Editing a nanobody against a bacterial VbhA domain protein

The target is a bacterial antitoxin VbhA domain-containing protein: MLDKPKRLNKAEIAEARQRRLEAMNLQAIEGNPLDAEDVAMFEMFEREGWTHERCIAYILEQAKAAATK

The starting nanobody, numbered sequentially rather than by an antibody scheme: QVQLQESGGGLVQAGGSLRLSCAASERTFLLYDMGWFRQAPGREREFLAQIKGRNEKTYYAESVKDRTTISRDNAKNTVYLEMNNLNADDTGIYFCAAKDLTKILSGGNHIYWGQGTQVTVSS

The two are predicted to dock like this:
């Protein structure tokens, strides 16, 4: 059981979205964009207000699933 | 933090092929989108190819797409670059890069770079 499975508040969600948009712009300039599935995933994290810890666990689970097929 | 070690550079004949390897020192290799870049003398560093950790999709720069293949071996924590039909414009330092998608969550895009390996194409 996680000690504090909190949701981000409104201000934290806005900051997370801004960080993601800035990262996308930089990566696109370098010819290294997030793919559409990555973008959809970050948008879901922001819509649901997931904490960083929860988001990291989800990403790792997806990578492990891809590696085992 | 990941350490990256490129190998496979050197002198190659025009028309020949380049095969590079990059070994990653970290057990969380699955989290990294692995990529290859190069830098020719007097020019800006140029993206060549990327292979995603999360879904293993590949992306290529249009200028090299028709003669380049990126692949990864997750059991060996290694990414590979193959490029065929080399010419003098392919001469430069080739860099392995690792991007940790989770670092976007904490305030940025964290790209880790190898030291680079020199590739020289003779005519």
């Amino acid at each position: 059981m996680l000690d504090k499975p909190k949701r981000l508040n409104k201000a934290e969600i806005a900051e997370a979205r801004q960080r993601r948009l800035e990262a996308m712009n930089l990566q696109a300039i370098e010819g290294n964009p997030l793919d559409a599935e990555d973008v959809a995933m970050f948008e879901m994290f922001e819509r649901e207000g997931w904490t960083h810890e929860r988001c990291i666990a989800y990403i790792l689970e997806q990578a492990k699933a891809a590696a085992t097929k | 933090q990941v350490q990256l070690q490129e190998s496979g550079g050197g002198l190659v004949q025009a028309g020949g092929s380049l095969r590079l390897s990059c070994a990653a020192s970290e057990r969380t290799f699955l989290l990294y989108d692995m990529g290859w870049f190069r830098q020719a003398p007097g020019r800006e560093r140029e993206f060549l190819a990327q292979i995603k950790g999360r879904n293993e999709k590949t992306y290529y720069a249009e200028s090299v797409k028709d003669r380049t293949t990126i692949s990864r071996d997750n059991a060996k924590n290694t990414v590979y670059l193959e490029m065929n039909n080399l010419n003098a414009d392919d001469t430069g330092i080739y860099f392995c890069a690792a991007k940790d998608l989770t670092k976007i969550l904490s305030g940025g895009n964290h790209i880790y770079w190898g030291q680079g390996t020199q590739v020289t194409v003779s005519s």

All structures and binding outcomes here are computed, not measured.

What does Q50D do, given that the binder's Gln50 hydrogen-bonds to target Asn32?

Prediction: The modelled interaction stays about the same, and the starting design remains the incumbent. Asp50 only grazes Asn32, but a new salt bridge from binder Arg45 to target Glu30 may compensate.

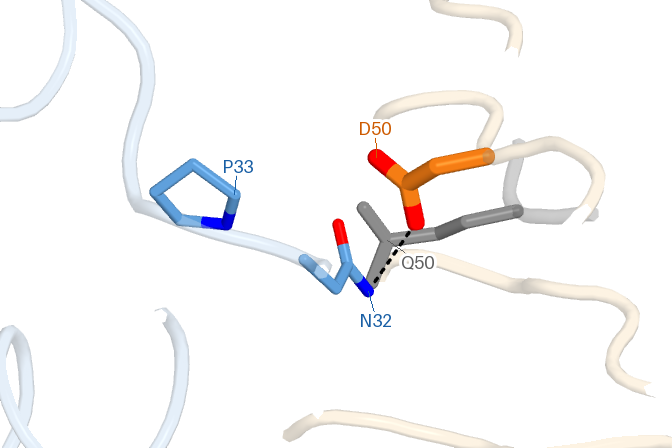
Q50D beside Asn32 and Pro33, with the old side chain gray, the new one orange and target residues blue. Only one of the repeated predictions is pictured each time, with dashes for its possible hydrogen bonds; the description keeps to bonds found in a majority of the models.

What if L30Q and L101W replace the leucines resting on target Ala67 and Phe42, respectively?

Prediction: The modelled interaction gets weaker, so both edits are dropped. The design has no reliable placement on the target, leaving no contacts to explain the loss.

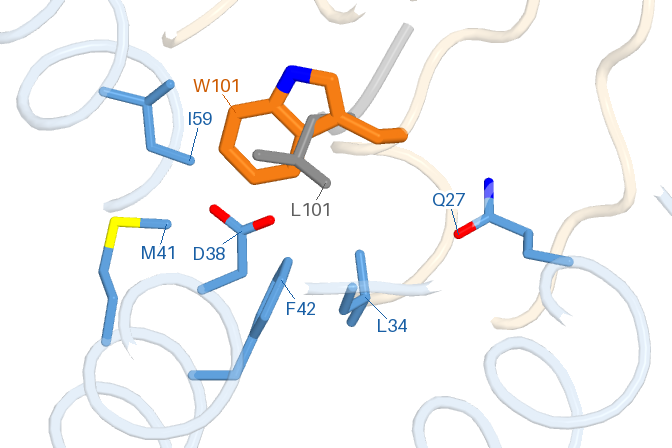
L101W among target Leu34, Asp38, Phe42 and Ile59.

How do T102V and G107R fare, where binder Thr102 meets target Ile56 and Gly107 skims target Arg19?

Prediction: Little changes in the modelled interaction, and the incumbent stays. Val102 touches target Ile56 and Ile59, while Arg107 hardly engages Arg19. Valine is close to threonine in shape and probably fills the same space.

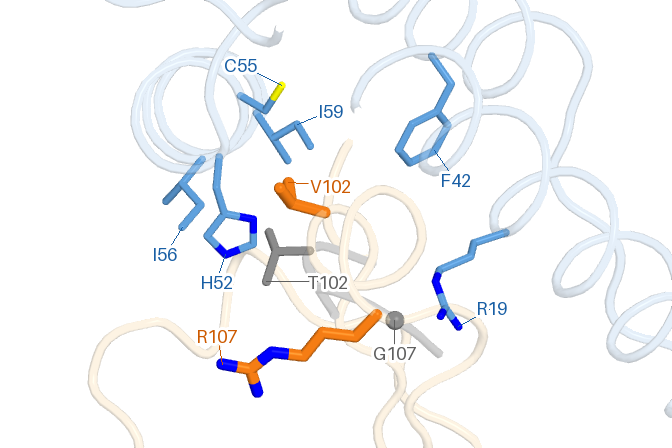
T102V and G107R with target Arg19, Ile56 and Ile59.

Does L30I matter, when the binder's Leu30 lies against target Ala67?

Prediction: The modelled interaction holds steady, and the edit is not kept. Ile30 lies against target Leu60, Ala63 and Lys64, apparently trading one nonpolar contact for others of similar worth.

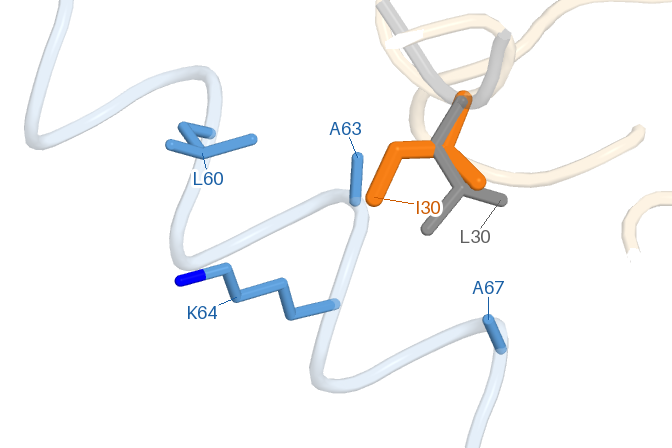
L30I near target Leu60, Ala63, Lys64 and Ala67.

What about T102Y and G107D, replacing the threonine on target Ile56 and the glycine at the edge of target Arg19?

Prediction: This design weakens the modelled interaction and is set aside. No trustworthy structure emerges, so it is unclear whether the bulky ring, the added charge or both are responsible.

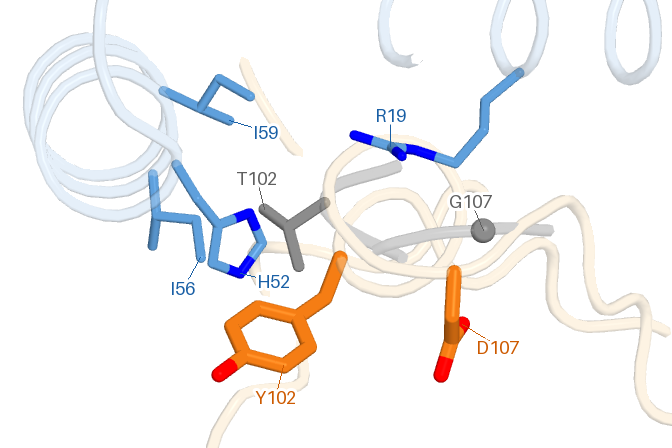
T102Y and G107D with target Arg19, His52, Ile56 and Ile59.

What follows from L31W and E56R, where binder Leu31 touches target Leu60 and Glu56 has no stable partner?

Prediction: The modelled interaction gets stronger, making this design the incumbent. Trp31 stays on Leu60, Arg56 reaches target Ala66 and Ala67, and binder Leu30 gains target Ala63. Fuller coverage of this helix may explain the gain, though neither edit is tested alone.

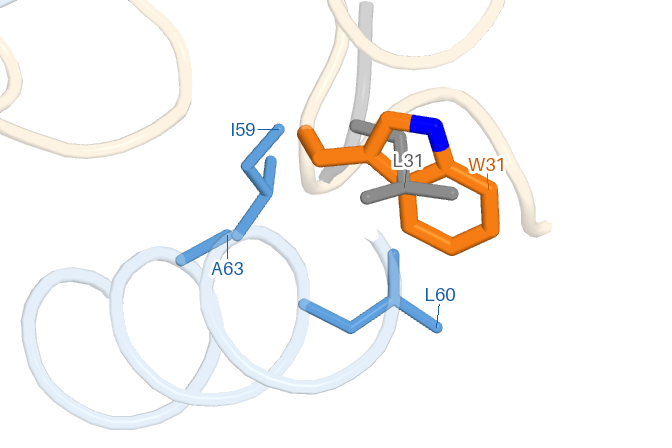
L31W beside target Ile59, Leu60 and Ala63.

Binder Gly53 brushes target Ala63 and Ala66, while Arg54 forms a salt bridge with target Asp38, hydrogen-bonds to Gln62 and the Glu37 backbone, and touches Met41. What do G53R and R54K do?

Prediction: The modelled interaction is much as before, and neither edit stays. Arg53 takes over the bridge to Asp38, while Lys54 pairs with Glu37 and touches Ala66. Positive charge seems merely redistributed over the acidic patch.

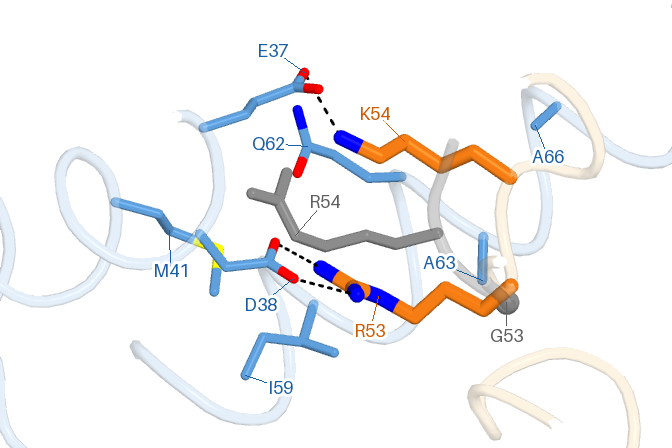
G53R and R54K with target Glu37, Asp38, Gln62 and Ala66.

What if G53E changes that same glycine, while I104L replaces the isoleucine nestled against target Arg20, Ala23 and Phe42?

Prediction: A weaker modelled interaction leaves the incumbent in place. Glu53 makes scant contact, Leu104 loses Arg20 but meets target Gln27 and Leu34, and binder Arg54 loses its bond to the target's Glu37 backbone. Either an acid near the acidic patch or the shifted packing could be the cost.

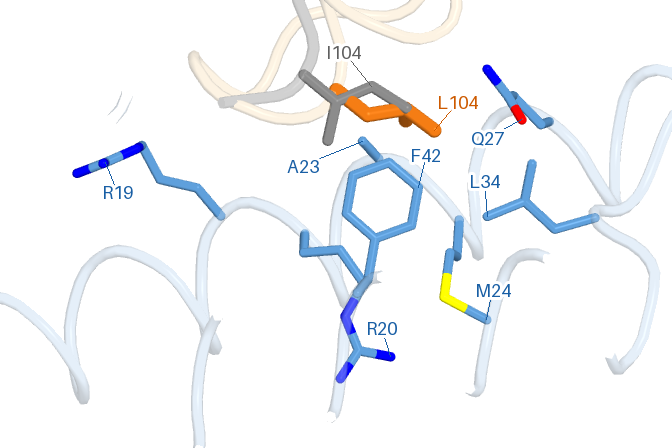
I104L among target Arg20, Ala23, Gln27, Leu34 and Phe42.

How do K57Y and G107E fare, given binder Lys57's salt bridge to target Glu37 and Gly107's faint contact with target Arg19?

Prediction: The modelled interaction is essentially unchanged, and the edits are left behind. Tyr57 only grazes Glu37, as Glu107 does Arg19, suggesting that this salt bridge is dispensable.

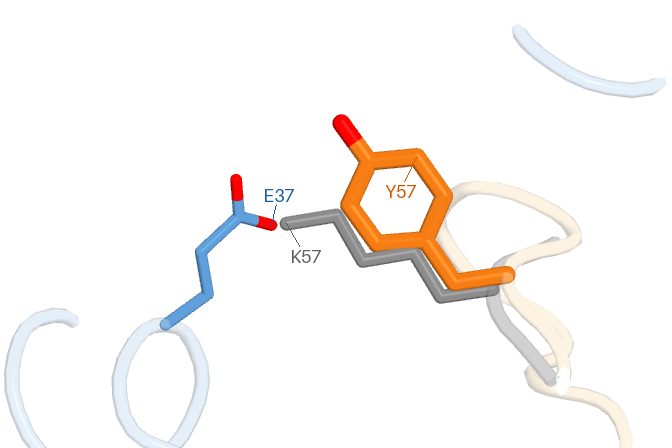
K57Y beside target Glu37.

And G107R alone, at the glycine skimming target Arg19?

Prediction: The incumbent stays, with no real shift in the modelled interaction. Arg107 forms a salt bridge with target Glu15 but also lies against Arg19, so attraction and repulsion may cancel.

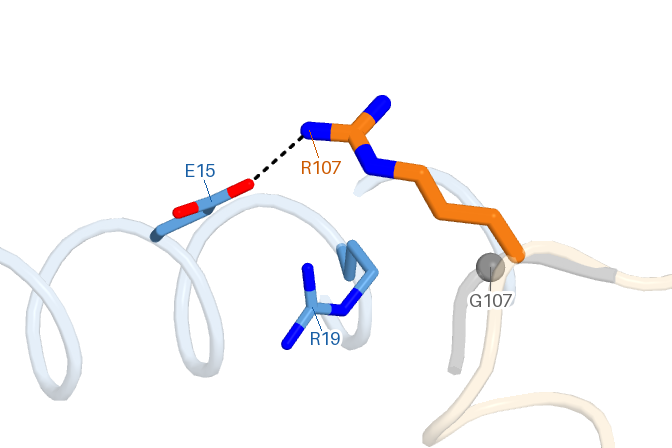
G107R with target Glu15 and Arg19.

What happens when Q50D and R54L replace the glutamine bonded to target Asn32 and the arginine bonded to target Glu37, Asp38 and Gln62?

Prediction: The modelled interaction comes out about level, and neither edit is adopted. Asp50 scarcely reaches Asn32, while Leu54 settles against target Met41, Ile59, Gln62 and Ala63. Nonpolar packing plausibly makes up for the lost polar bonds.

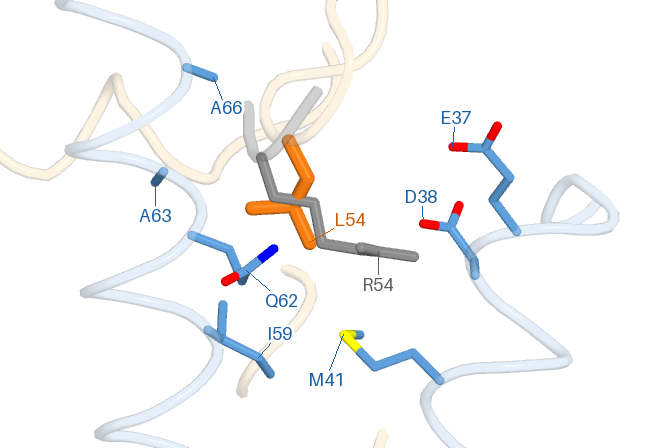
R54L among target Met41, Ile59, Gln62 and Ala63.

What does D33N do, where the binder's Asp33 sits close to target Asp38?

Prediction: It strengthens the modelled interaction and joins the incumbent. Asn33 hydrogen-bonds to Asp38, and binder Lys52 gains a salt bridge to target Glu37, although some hydrogen bonds elsewhere are lost. The likely reason is that a neutral amide of similar size turns repulsion into attraction.

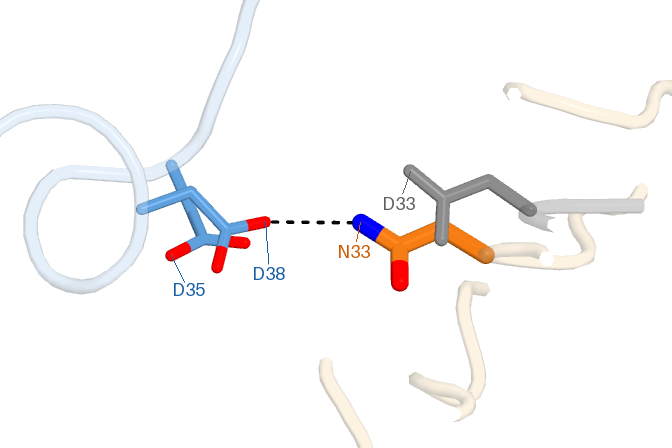
D33N beside target Asp35 and Asp38.

What of R56V and I111K, when binder Arg56 hydrogen-bonds to the target's Ala66 backbone and Ile111 leans on target Gln27?

Prediction: The modelled interaction gets weaker, and both are discarded. Lys111 gains a salt bridge to target Glu30, but Val56 finds no lasting contact, and binder Lys99 loses hydrogen bonds to target Asn32 and Pro33. The losses appear to outweigh the new bridge.

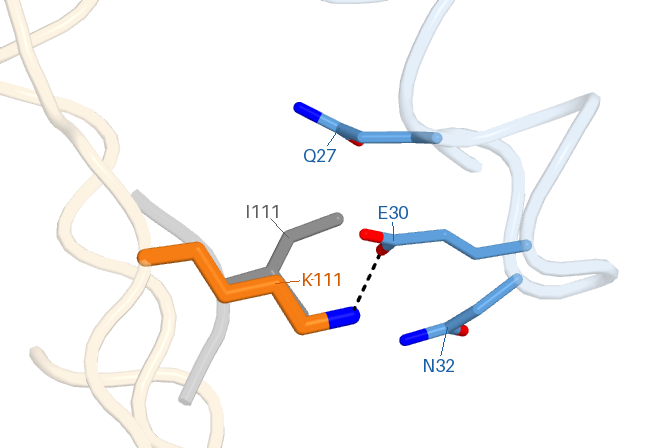
I111K near target Gln27, Glu30 and Asn32.

How does L101G fare, at the leucine lying against target Asp38 and Phe42?

Prediction: The modelled interaction becomes far weaker, so Leu101 stays. Glycine manages only a faint touch on target Ile59, and binder Asn33 loses its bond to Asp38. Removing the side chain probably leaves a hole in the interface.

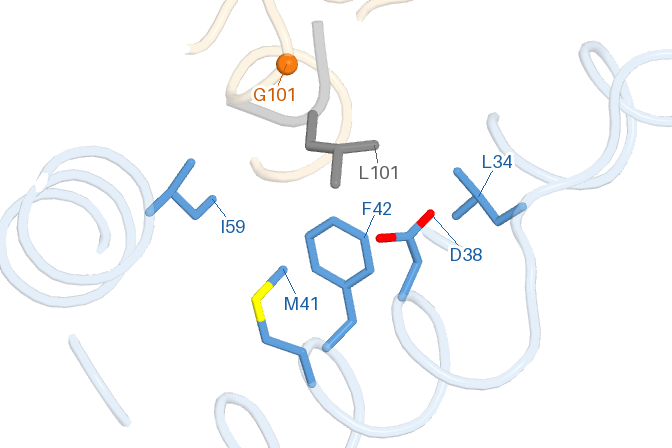
L101G among target Asp38, Met41, Phe42 and Ile59.

What if K52I replaces the lysine that forms salt bridges with target Asp35, Glu37 and Asp38?

Prediction: The edit weakens the modelled interaction and is dropped. Ile52 hardly reaches Asp35 or Asp38, and the acidic cluster presumably misses its positive partner.

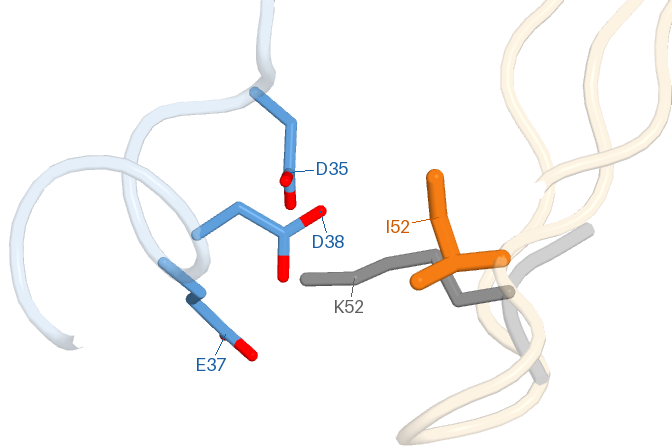
K52I with target Asp35, Glu37 and Asp38.

What comes of G53Y and L101D, at the glycine brushing target Ala63 and Ala66 and the leucine on target Asp38 and Phe42?

Prediction: The modelled interaction is much weaker, and the incumbent stands. Tyr53 contacts target Ile59 and Ala63. Asp101 still touches Phe42 but brings negative charge next to Asp38, which loses its bond to binder Asn33. Given the glycine result, losing Leu101 is the likelier cause.

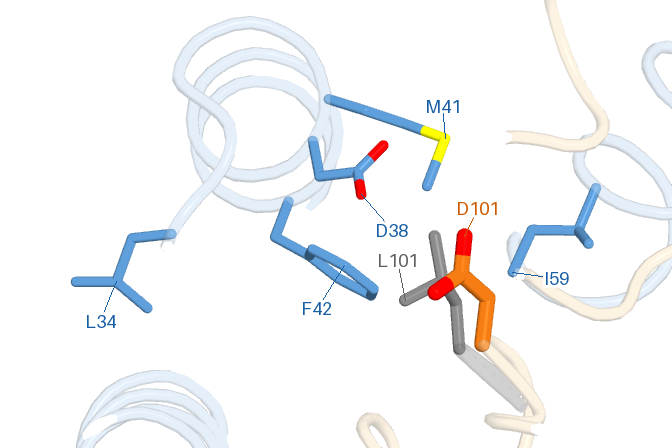
L101D among target Asp38, Met41, Phe42 and Ile59.

How about Y59H and T102E, where binder Tyr59 rests on target Asp35 and Thr102 on target Ile56 and Ile59?

Prediction: Together they greatly weaken the modelled interaction, and neither is kept. His59 holds Asp35 and adds a hydrogen bond, while Glu102 keeps Ile56 but loses Ile59. A charge on this nonpolar patch is the more plausible culprit, though the edits are not separated.

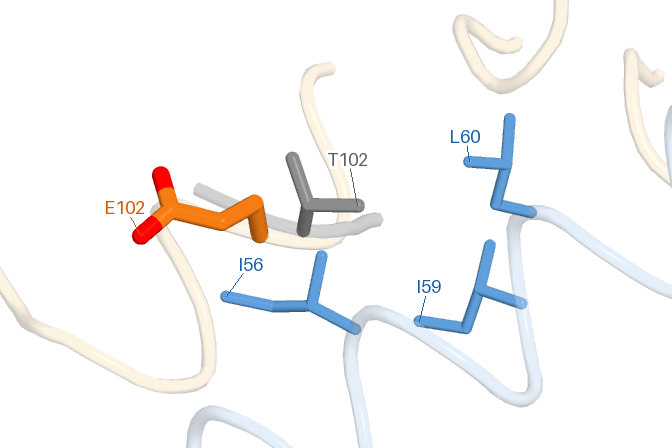
T102E beside target Ile56, Ile59 and Leu60.

What do S106Y and H110A do, when binder Ser106 grazes target Arg19, and His110 touches target Ala23 and hydrogen-bonds to Gln27?

Prediction: The modelled interaction gets stronger, and both edits enter the incumbent. Tyr106 lies against target His52 and Ile56. Ala110 nearly lets go of Gln27, which now bonds to binder Lys99. The ring's added packing, the room left by alanine or both may help.

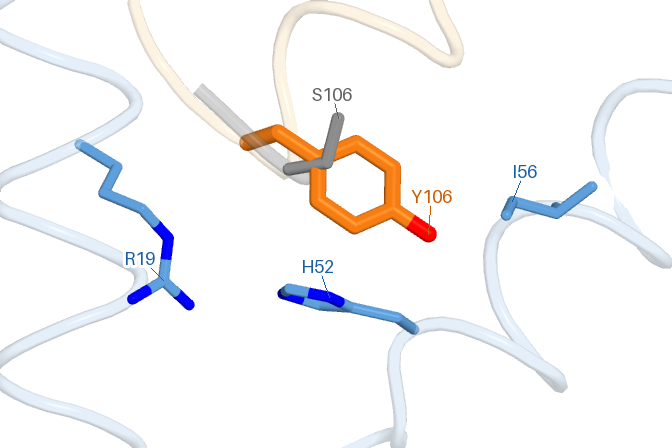
S106Y with target Arg19, His52 and Ile56.

The best design overall carries L31W, D33N, E56R, S106Y and H110A, and its modelled interaction is far stronger than at the start, with a confidently predicted interface. Its sequence is: QVQLQESGGGLVQAGGSLRLSCAASERTFLWYNMGWFRQAPGREREFLAQIKGRNRKTYYAESVKDRTTISRDNAKNTVYLEMNNLNADDTGIYFCAAKDLTKILYGGNAIYWGQGTQVTVSS

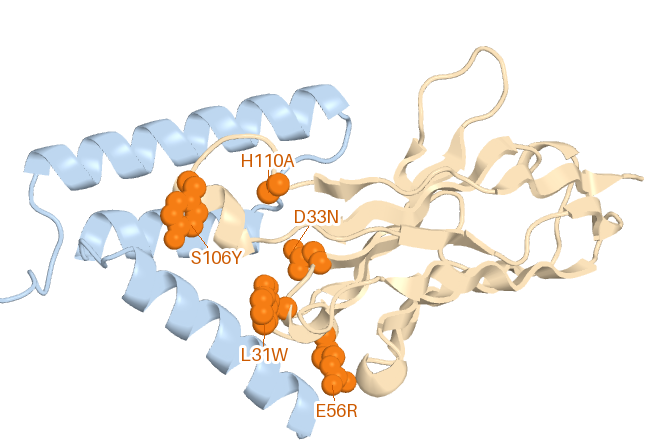
The final complex, with the target pale blue, the binder pale orange and side chains that differ from the start as orange spheres.

What does this target want from a binder?

The predictions favor uncharged, well-fitting side chains over target Phe42, His52, Ile56 and Ile59. Binder Leu101 has the clearest support, alongside a compact threonine or valine at 102, with Ile104 and Leu105 completing the packing. They also favor aromatic rings at binder positions 31 and 106, each tested only with its partner edit, Arg56 and Ala110 respectively.

Facing target Asp35, Glu37 and Asp38, they favor the binder's positive Lys52 and a neutral hydrogen-bond donor, Asn33. Binder positions 54, 57 and 107 appear more tolerant, and an extra salt bridge does not guarantee a gain. The predictions argue against placing acids beside target Asp38 or on its Ile56 and Ile59 patch, removing the charge of binder Lys52, or stripping away the side chain of Leu101.